Reshaping an antibody's interface with a viral tail protein

An asparagine in a loop of the target, a tail protein from a viral metagenome, offered hydrogen bonds to the heavy chain of an antibody Fv. The site around it included acidic strands and a loop of small residues. All structures and changes in binding described here came from computation, and none from measurement.

Target sequence: MAALDLVAEYVPFLRQLKDSGVKRVEFSGAGATLTEIAAAGASGTRIIITGGRMSANGADVVDIVSGASTVKDTLYFAGADTVSLPAGLEMTLDEAMSFDKTGAAVVIRGWVDYVTITDGQPLGIIGLAGRM

Starting design: VH: EVQLQQSGPELVQPGASVKISCKTSGYTFINYYTHWVKQSHGKSLEWIGGIYPEDGDTSYKQSFKDKATLTVDKSSSTAYMELNSLTSEDSAVYYCATQNLEYWGQGTLVTVSA VL: DILLTQSPAILSVSPGERVSFSCRASQSVRYALHWFQQRINGSPRLLIEYISTLQSGIPSRFSGSGSGTDFTLTINSVESEDIADYYCQQGRQFPLTFGSGTKLEIK

Co-folded model of the target and the binder:
Amino acid sequence: MAALDLVAEYVPFLRQLKDSGVKRVEFSGAGATLTEIAAAGASGTRIIITGGRMSANGADVVDIVSGASTVKDTLYFAGADTVSLPAGLEMTLDEAMSFDKTGAAVVIRGWVDYVTITDGQPLGIIGLAGRM
Amino acid sequence: EVQLQQSGPELVQPGASVKISCKTSGYTFINYYTHWVKQSHGKSLEWIGGIYPEDGDTSYKQSFKDKATLTVDKSSSTAYMELNSLTSEDSAVYYCATQNLEYWGQGTLVTVSA
Amino acid sequence: DILLTQSPAILSVSPGERVSFSCRASQSVRYALHWFQQRINGSPRLLIEYISTLQSGIPSRFSGSGSGTDFTLTINSVESEDIADYYCQQGRQFPLTFGSGTKLEIK
């Protein structure tokens, strides 16, 4: 097996990881007040939001939560509105990302884009993507 | 400006069914939950359930899942609650209310008599 | 289900007095604690949304406070028109639940 054949296998795999690094989750509903959006990745990783939008059909307070209870940001809806999600926001190491909307009857909709990175990965790559 | 107008009082026999209407105006009915609340004489308020008219999604208090059925008519901006297999314990005033419970109907008295 | 415990069941005060209504939740409701007034033969009326947000048309003598599981509705100077039943209500989880109520009487 020539060395060129090994490189051909590696390059598609590396491109696949690079190109598919950003994940999107769509969400819609009411009822559940703590909704896991993304499970924790492999040990030693963290989730970083790269973009997204959330609409609420009424006044509510929505926390972006890492793990069980660590609030990373809070979105305030004075009434029906649509807001952008905080690009560059990091979850805690080894923790899932959740949205915790306060009112059970308030309907939220939207999508979030995120990446999962190994702790110690240069933030320049993530920060550059978030600024784009 | 927001109004919820409920159907009138009902006097019914045990075992019968009743369907209460809640006609809404002054807001975009399909974009918000409508809630139903029971109040027995001299007692507190008890949430029965809610319905989201856009997709018909419903949530019920467990004790009412076999008792109440919530529906909507989007074209007339009207919510309905049907109560089945009525007993004297179902005698109460029933309210509909908006998603944030800011606006309420006038209440519908249901009396189940022997 | 989240149980809301209101105390006392009856408050009897003179006009002009400050009065407080207590509501305790069996688990955290975060900000989703609301207060209602119901006069005899009337529908419930929303007074305060999200712990402390006074609704349009509600007199400024009404206020709300608290966090998590312990909440208070306060009337700074009670007036005769305030004779009513008062309920707390949680919107945190389905099923939505109400407290058992506190009756306000004016001497």

Numbering runs sequentially along each chain, and antibody residues are labelled heavy or light. Each design was built on the best one so far, called the template.

The first design combined heavy Y to N at position 32 with light G to D at 91, Q to D at 93 and F to L at 94. Much weaker binding was computed. Originally, heavy Y32 lay against target N57, light G91 shared a backbone hydrogen bond with target A104, light Q93 grazed that alanine, and light F94 covered target G31, A104 and A105. The variant could not be placed reliably, so its contacts gave no explanation.

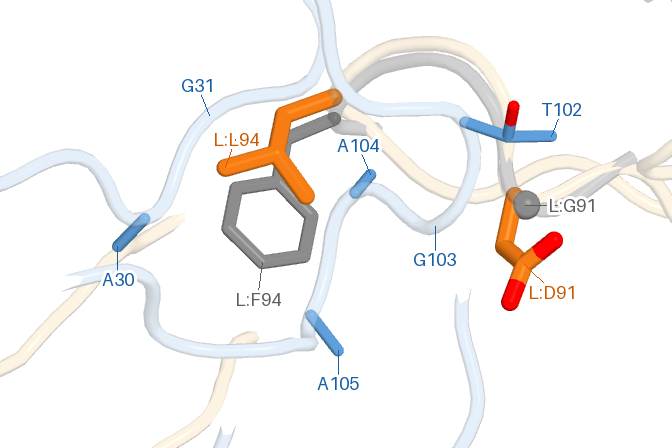
Light F to L at 94 and G to D at 91 near target G31, A104 and A105, with old side chains gray, new ones orange and target residues blue. Here and below, any dashes link polar atoms that lie close in one sampled model; the discussion ignores those that don't recur across predictions.

With light A to G at position 32, the design looked like a better binder in the prediction. Both residues only brushed target T102, but light Y50 gained contact with target D60, while heavy Y33 lost target V107. Removing a methyl group may have let the light chain settle differently. This design became the template.

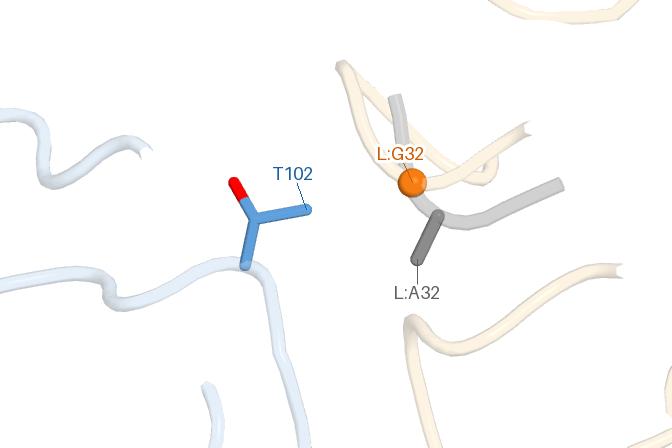
Light A to G at 32 beside target T102.

Light G to A at position 32, paired with light G to D at 91, gave a large predicted loss. The backbone bond to target A104 survived, but packing was lost between light R30 and target D100, and between light Y50 and target T102. The drop exceeded what undoing the previous gain would suggest, so aspartate probably fitted poorly against this uncharged loop.

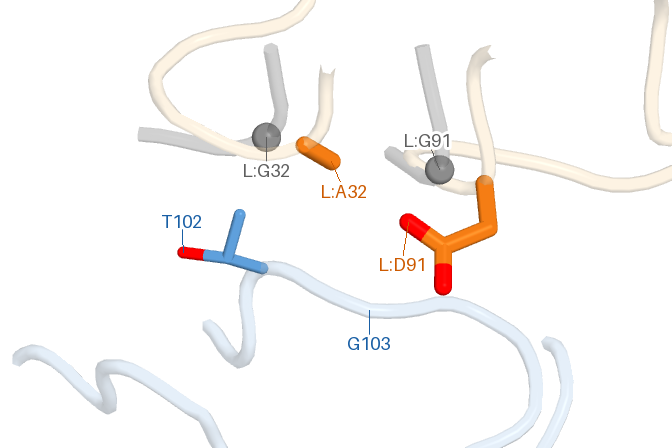
Light G to D at 91 and G to A at 32 near target T102 and G103.

Predicted affinity was maintained after heavy Y to N at position 33. The tyrosine had rested against target A30 and A105. Asparagine gave up the former but kept the latter and hydrogen-bonded to its backbone, apparently an even trade. The template stayed unchanged.

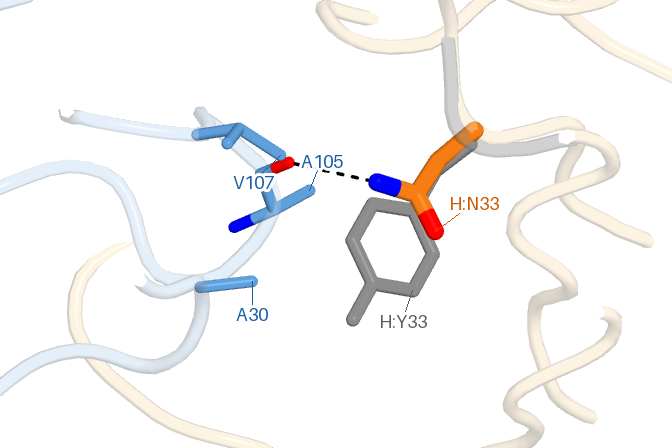
Heavy Y to N at 33 with target A30, A105 and V107.

For heavy Q to K at position 99 and N to D at 100, with light V to I at 29 and Y to R at 31, weaker binding was computed. Heavy K99 lost the glutamine's hydrogen bond to target N57 and its contact with target A105. Light R31 formed a salt bridge with target D63 in place of a hydrogen bond, but left target T102. The other two positions stayed marginal. The lost contacts may have outweighed the new charge pair.

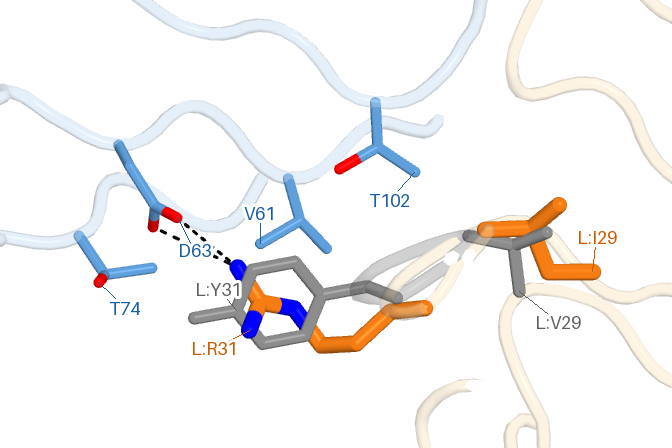
Light Y to R at 31 and V to I at 29 near target V61, D63 and T102.

Taken alone, heavy N to D at position 100 looked neither better nor worse than the template in the model, and was not kept. Faint contacts with target G58, A59 and V106 disappeared, which suggested that they mattered little and that the preceding loss involved the other mutations.

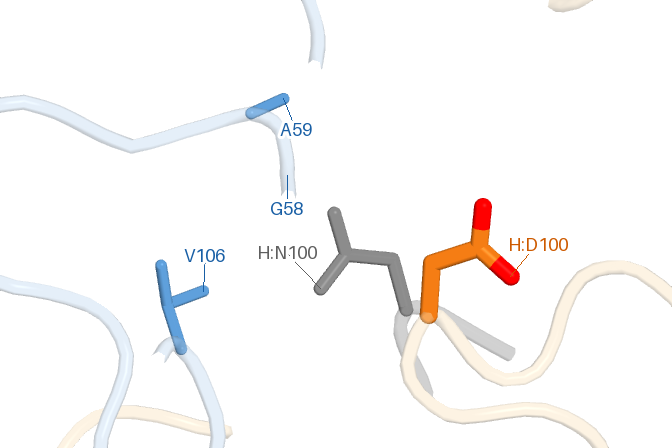
Heavy N to D at 100 with target G58, A59 and V106.

Heavy I to T at position 30 and Q to L at 99, with light L to V at 33 and G to D at 91, brought a predicted loss. Heavy 30 and light 33 had no lasting target contact before or after, and light D91 kept the backbone bond. Heavy L99, with no side-chain amide, let go of target N57 and A105. Either that or the aspartate could have been responsible.

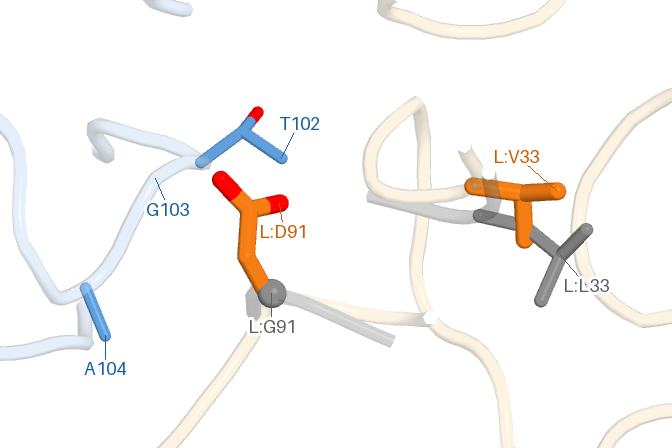
Light G to D at 91 and L to V at 33 with target T102, G103 and A104.

After heavy N to F at position 31 and Y to D at 33, with light Y to E at 31 and Y to P at 50, expected affinity fell sharply. No dependable bound arrangement emerged. In the template, heavy N31 and Y33 had met target N57 and A105 respectively, while light Y31 and Y50 covered target V61 and T102 and hydrogen-bonded to target D63 and D60. Stripping away those rings and bringing an acid toward the aspartates were plausible causes.

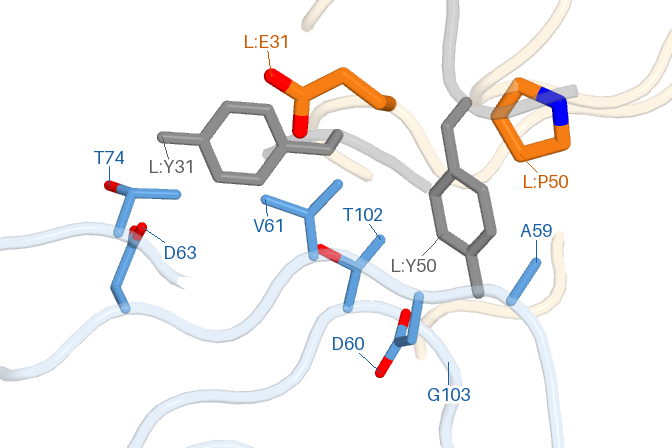
Light Y to P at 50 and Y to E at 31 near target A59, D60, V61 and D63.

Light G to D at position 91 with light L to F at 96 was computed to bind much more weakly. The backbone bond to target A104 persisted, and light F96 skimmed target A104 and A105, where leucine had made no stable contact. These contacts did not explain the loss, although the recurring aspartate was again a suspect.

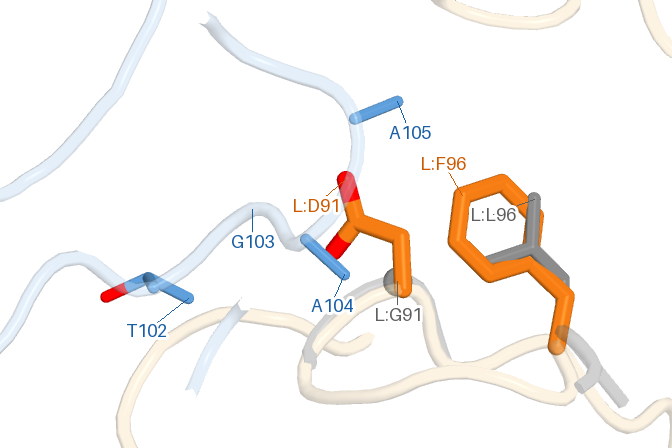
Light G to D at 91 and L to F at 96 near target G103, A104 and A105.

The design with light G to E at position 32 looked like a worse binder in the prediction. Where glycine had hardly reached the target, glutamate pressed against target T102 and G103 and brought its charge close to target D60. Light R30 and R92 gained packing against target T102 as light Y50 lost it. Repulsion between the acids probably cost more than the added contact returned.

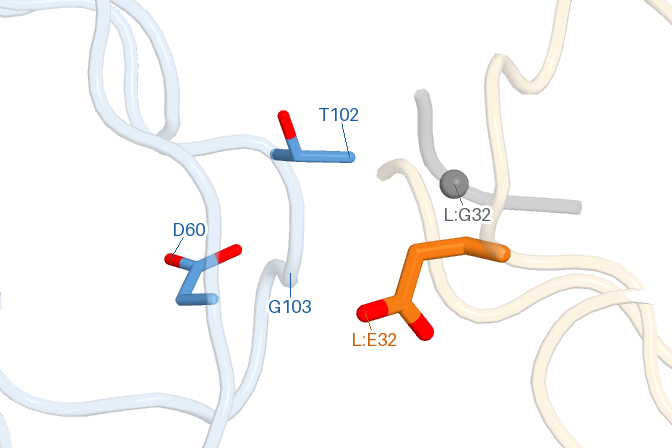
Light G to E at 32 with target D60, T102 and G103.

For heavy Y to W at position 33, the predicted result was parity, and the template was retained. Like asparagine earlier, tryptophan lost target A30 while touching target A105 and hydrogen-bonding to its backbone. Side-chain size seemed to matter little here.

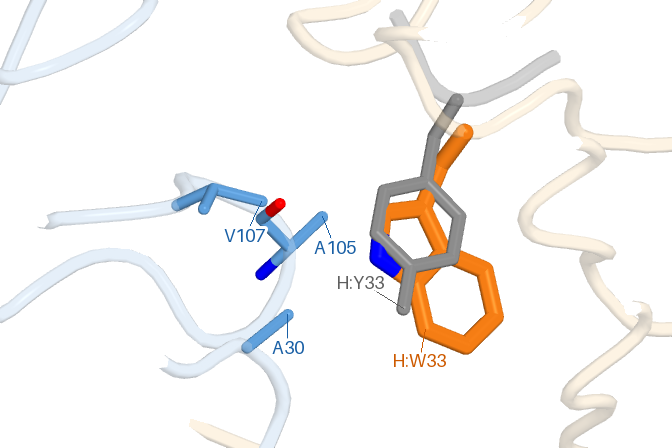
Heavy Y to W at 33 with target A30, A105 and V107.

Following heavy Y to M at position 32, with light R to K at 30, Y to Q at 31 and Q to G at 93, predicted affinity increased. Light K30 preserved the salt bridges to target D63 and D100 without arginine's additional hydrogen bonds, and light Q31 kept only target V61. Heavy M32 just reached target N57, and light G93 remained peripheral. Elsewhere, light R92 gained target T102 and heavy Y33 lost target A30. These mostly sparser contacts did not account for the gain, and all four mutations entered the template together.

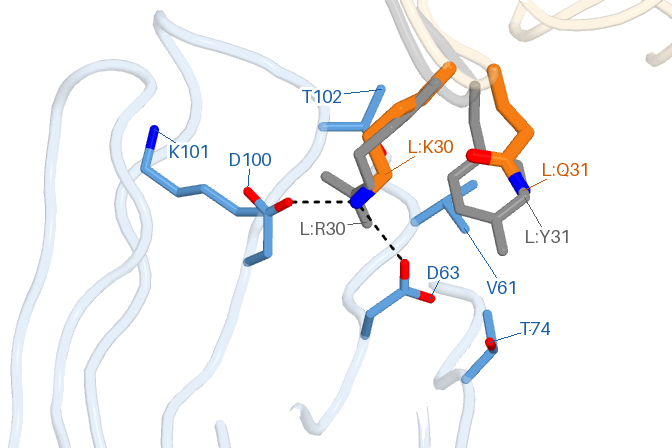
Light R to K at 30 and Y to Q at 31 near target V61, D63, D100 and T102.

For heavy N to Q at position 100, with light G to R at 91, R to H at 92 and F to L at 94, far weaker binding was computed. In the template, heavy N100 bonded to the backbone of target A59, light R92 paired with target D100, and light F94 lay over target A104 and A105. The new complex was too uncertain to interpret, but crowding at light 91 or loss of charge at light 92 could have contributed.

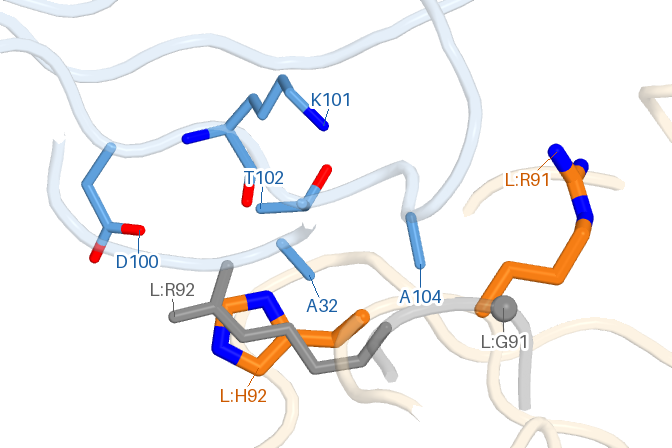
Light R to H at 92 and G to R at 91 near target D100, K101, T102 and A104.

The design carrying heavy E to D at position 54, with light Q to M at 31, G to E at 32 and G to E at 93, was modelled as a far worse binder. Heavy D54 still paired with target R109, light M31 still met target V61, and light E93 stayed marginal. Light E32 gained hydrogen bonds to target T102 and G103 but again approached target D60. Light Y50 lost its hold on that aspartate, and heavy N100 its bond to target A59, consistent with an acid disturbing this patch.

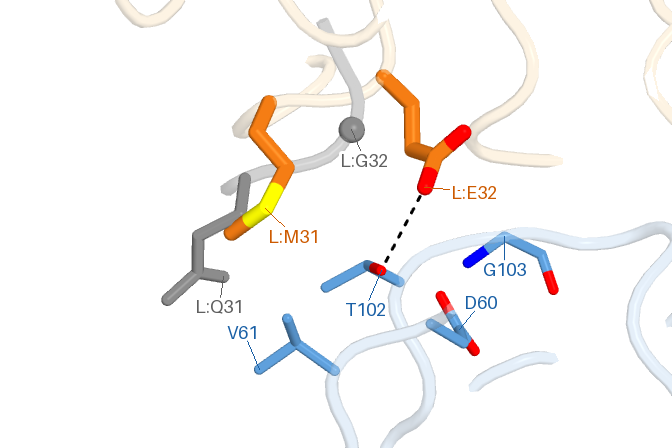
Light G to E at 32 and Q to M at 31 near target D60, V61, T102 and G103.

Heavy Y to N at position 33 with light G to S at 91 produced a predicted gain. Light S91 kept the backbone bond to target A104. Heavy N33 and Q99 both exchanged packing against target A105 for hydrogen bonds to its backbone, and heavy M32 and Q99 settled against target N57. The asparagine alone had been neutral on an earlier template, so the benefit may have come from serine or from the combination. Both mutations were carried forward.

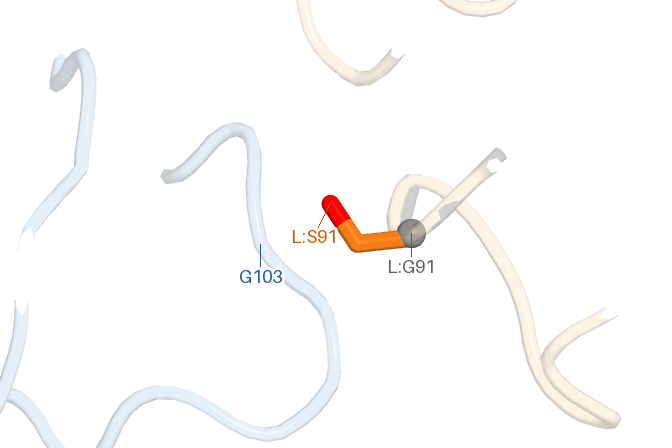
Light G to S at 91 beside target G103.

With heavy N to I at position 31 and N to T at 100, expected affinity decreased. Heavy I31 retained the hydrogen bond to target N57, which used the antibody's backbone. Heavy T100 leaned on target G58 but lost the bond to the backbone of target A59. That exchange was a plausible cause, though neither mutation was tested alone.

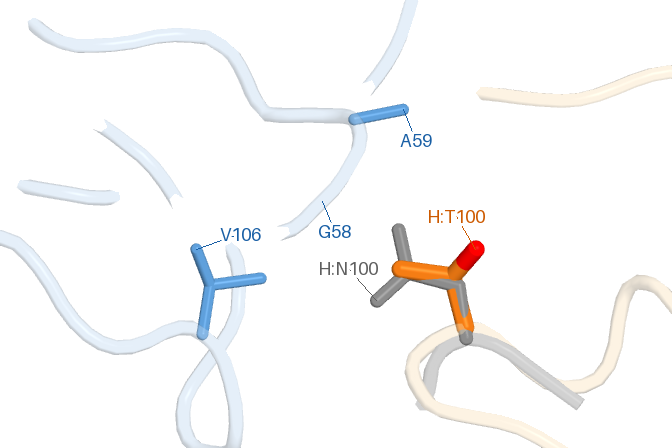
Heavy N to T at 100 with target G58, A59 and V106.

Light Q to Y at position 31 left computed binding about the same and was not adopted. Tyrosine kept target V61 and regained target T102 to no evident benefit, suggesting that a ring was optional here.

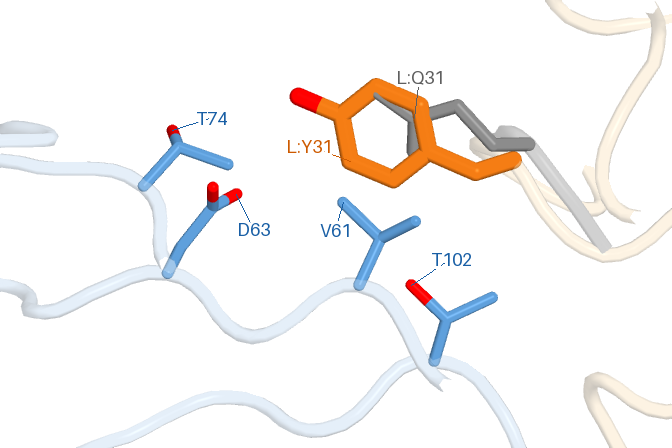
Light Q to Y at 31 with target V61, D63 and T102.

The best design overall carried heavy M32 and N33 with light K30, Q31, G32, S91 and G93. It was predicted to bind far better than the start, with a confidently modelled interface.

Final design: VH: EVQLQQSGPELVQPGASVKISCKTSGYTFINMNTHWVKQSHGKSLEWIGGIYPEDGDTSYKQSFKDKATLTVDKSSSTAYMELNSLTSEDSAVYYCATQNLEYWGQGTLVTVSA VL: DILLTQSPAILSVSPGERVSFSCRASQSVKQGLHWFQQRINGSPRLLIEYISTLQSGIPSRFSGSGSGTDFTLTINSVESEDIADYYCQQSRGFPLTFGSGTKLEIK

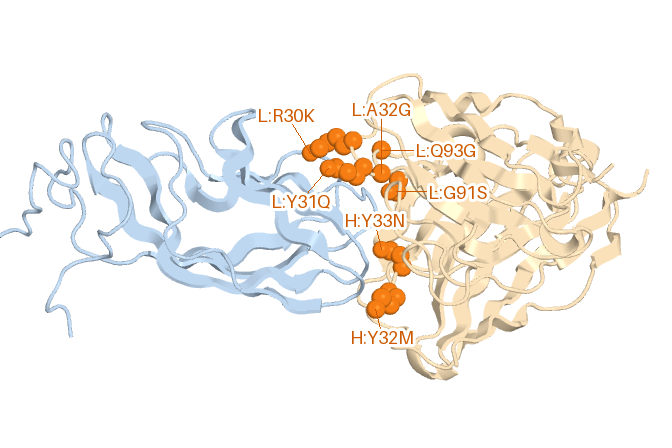
The whole final complex, with the target pale blue, the binder pale orange and side chains that differ from the start as orange spheres.

The predictions favored a binder that met the target's acids with positive charge and its loop backbones with hydrogen bonds. On the light chain, that meant lysine or arginine at 30 facing target D63 and D100, arginine at 92 facing target D100, tyrosine at 50 across target A59 to V61, and phenylalanine at 94 over target A104 and A105. On the heavy chain, the favored design used amides at 33, 99 and 100 to engage target A105, N57 and A59, with tyrosine at 52 on target V107 and an acid at 54 beside target R109. Many of these preferences rested on modelled contacts or grouped mutations, while single mutations showed heavy 33 and light 31 to be tolerant.

Beside target T102 to A104, the predictions preferred small, uncharged residues: glycine at light 32, and serine or glycine at light 91. They disfavored glutamate at light 32 despite its extra contacts, along with every design that put a charge at light 91 or replaced heavy Q99.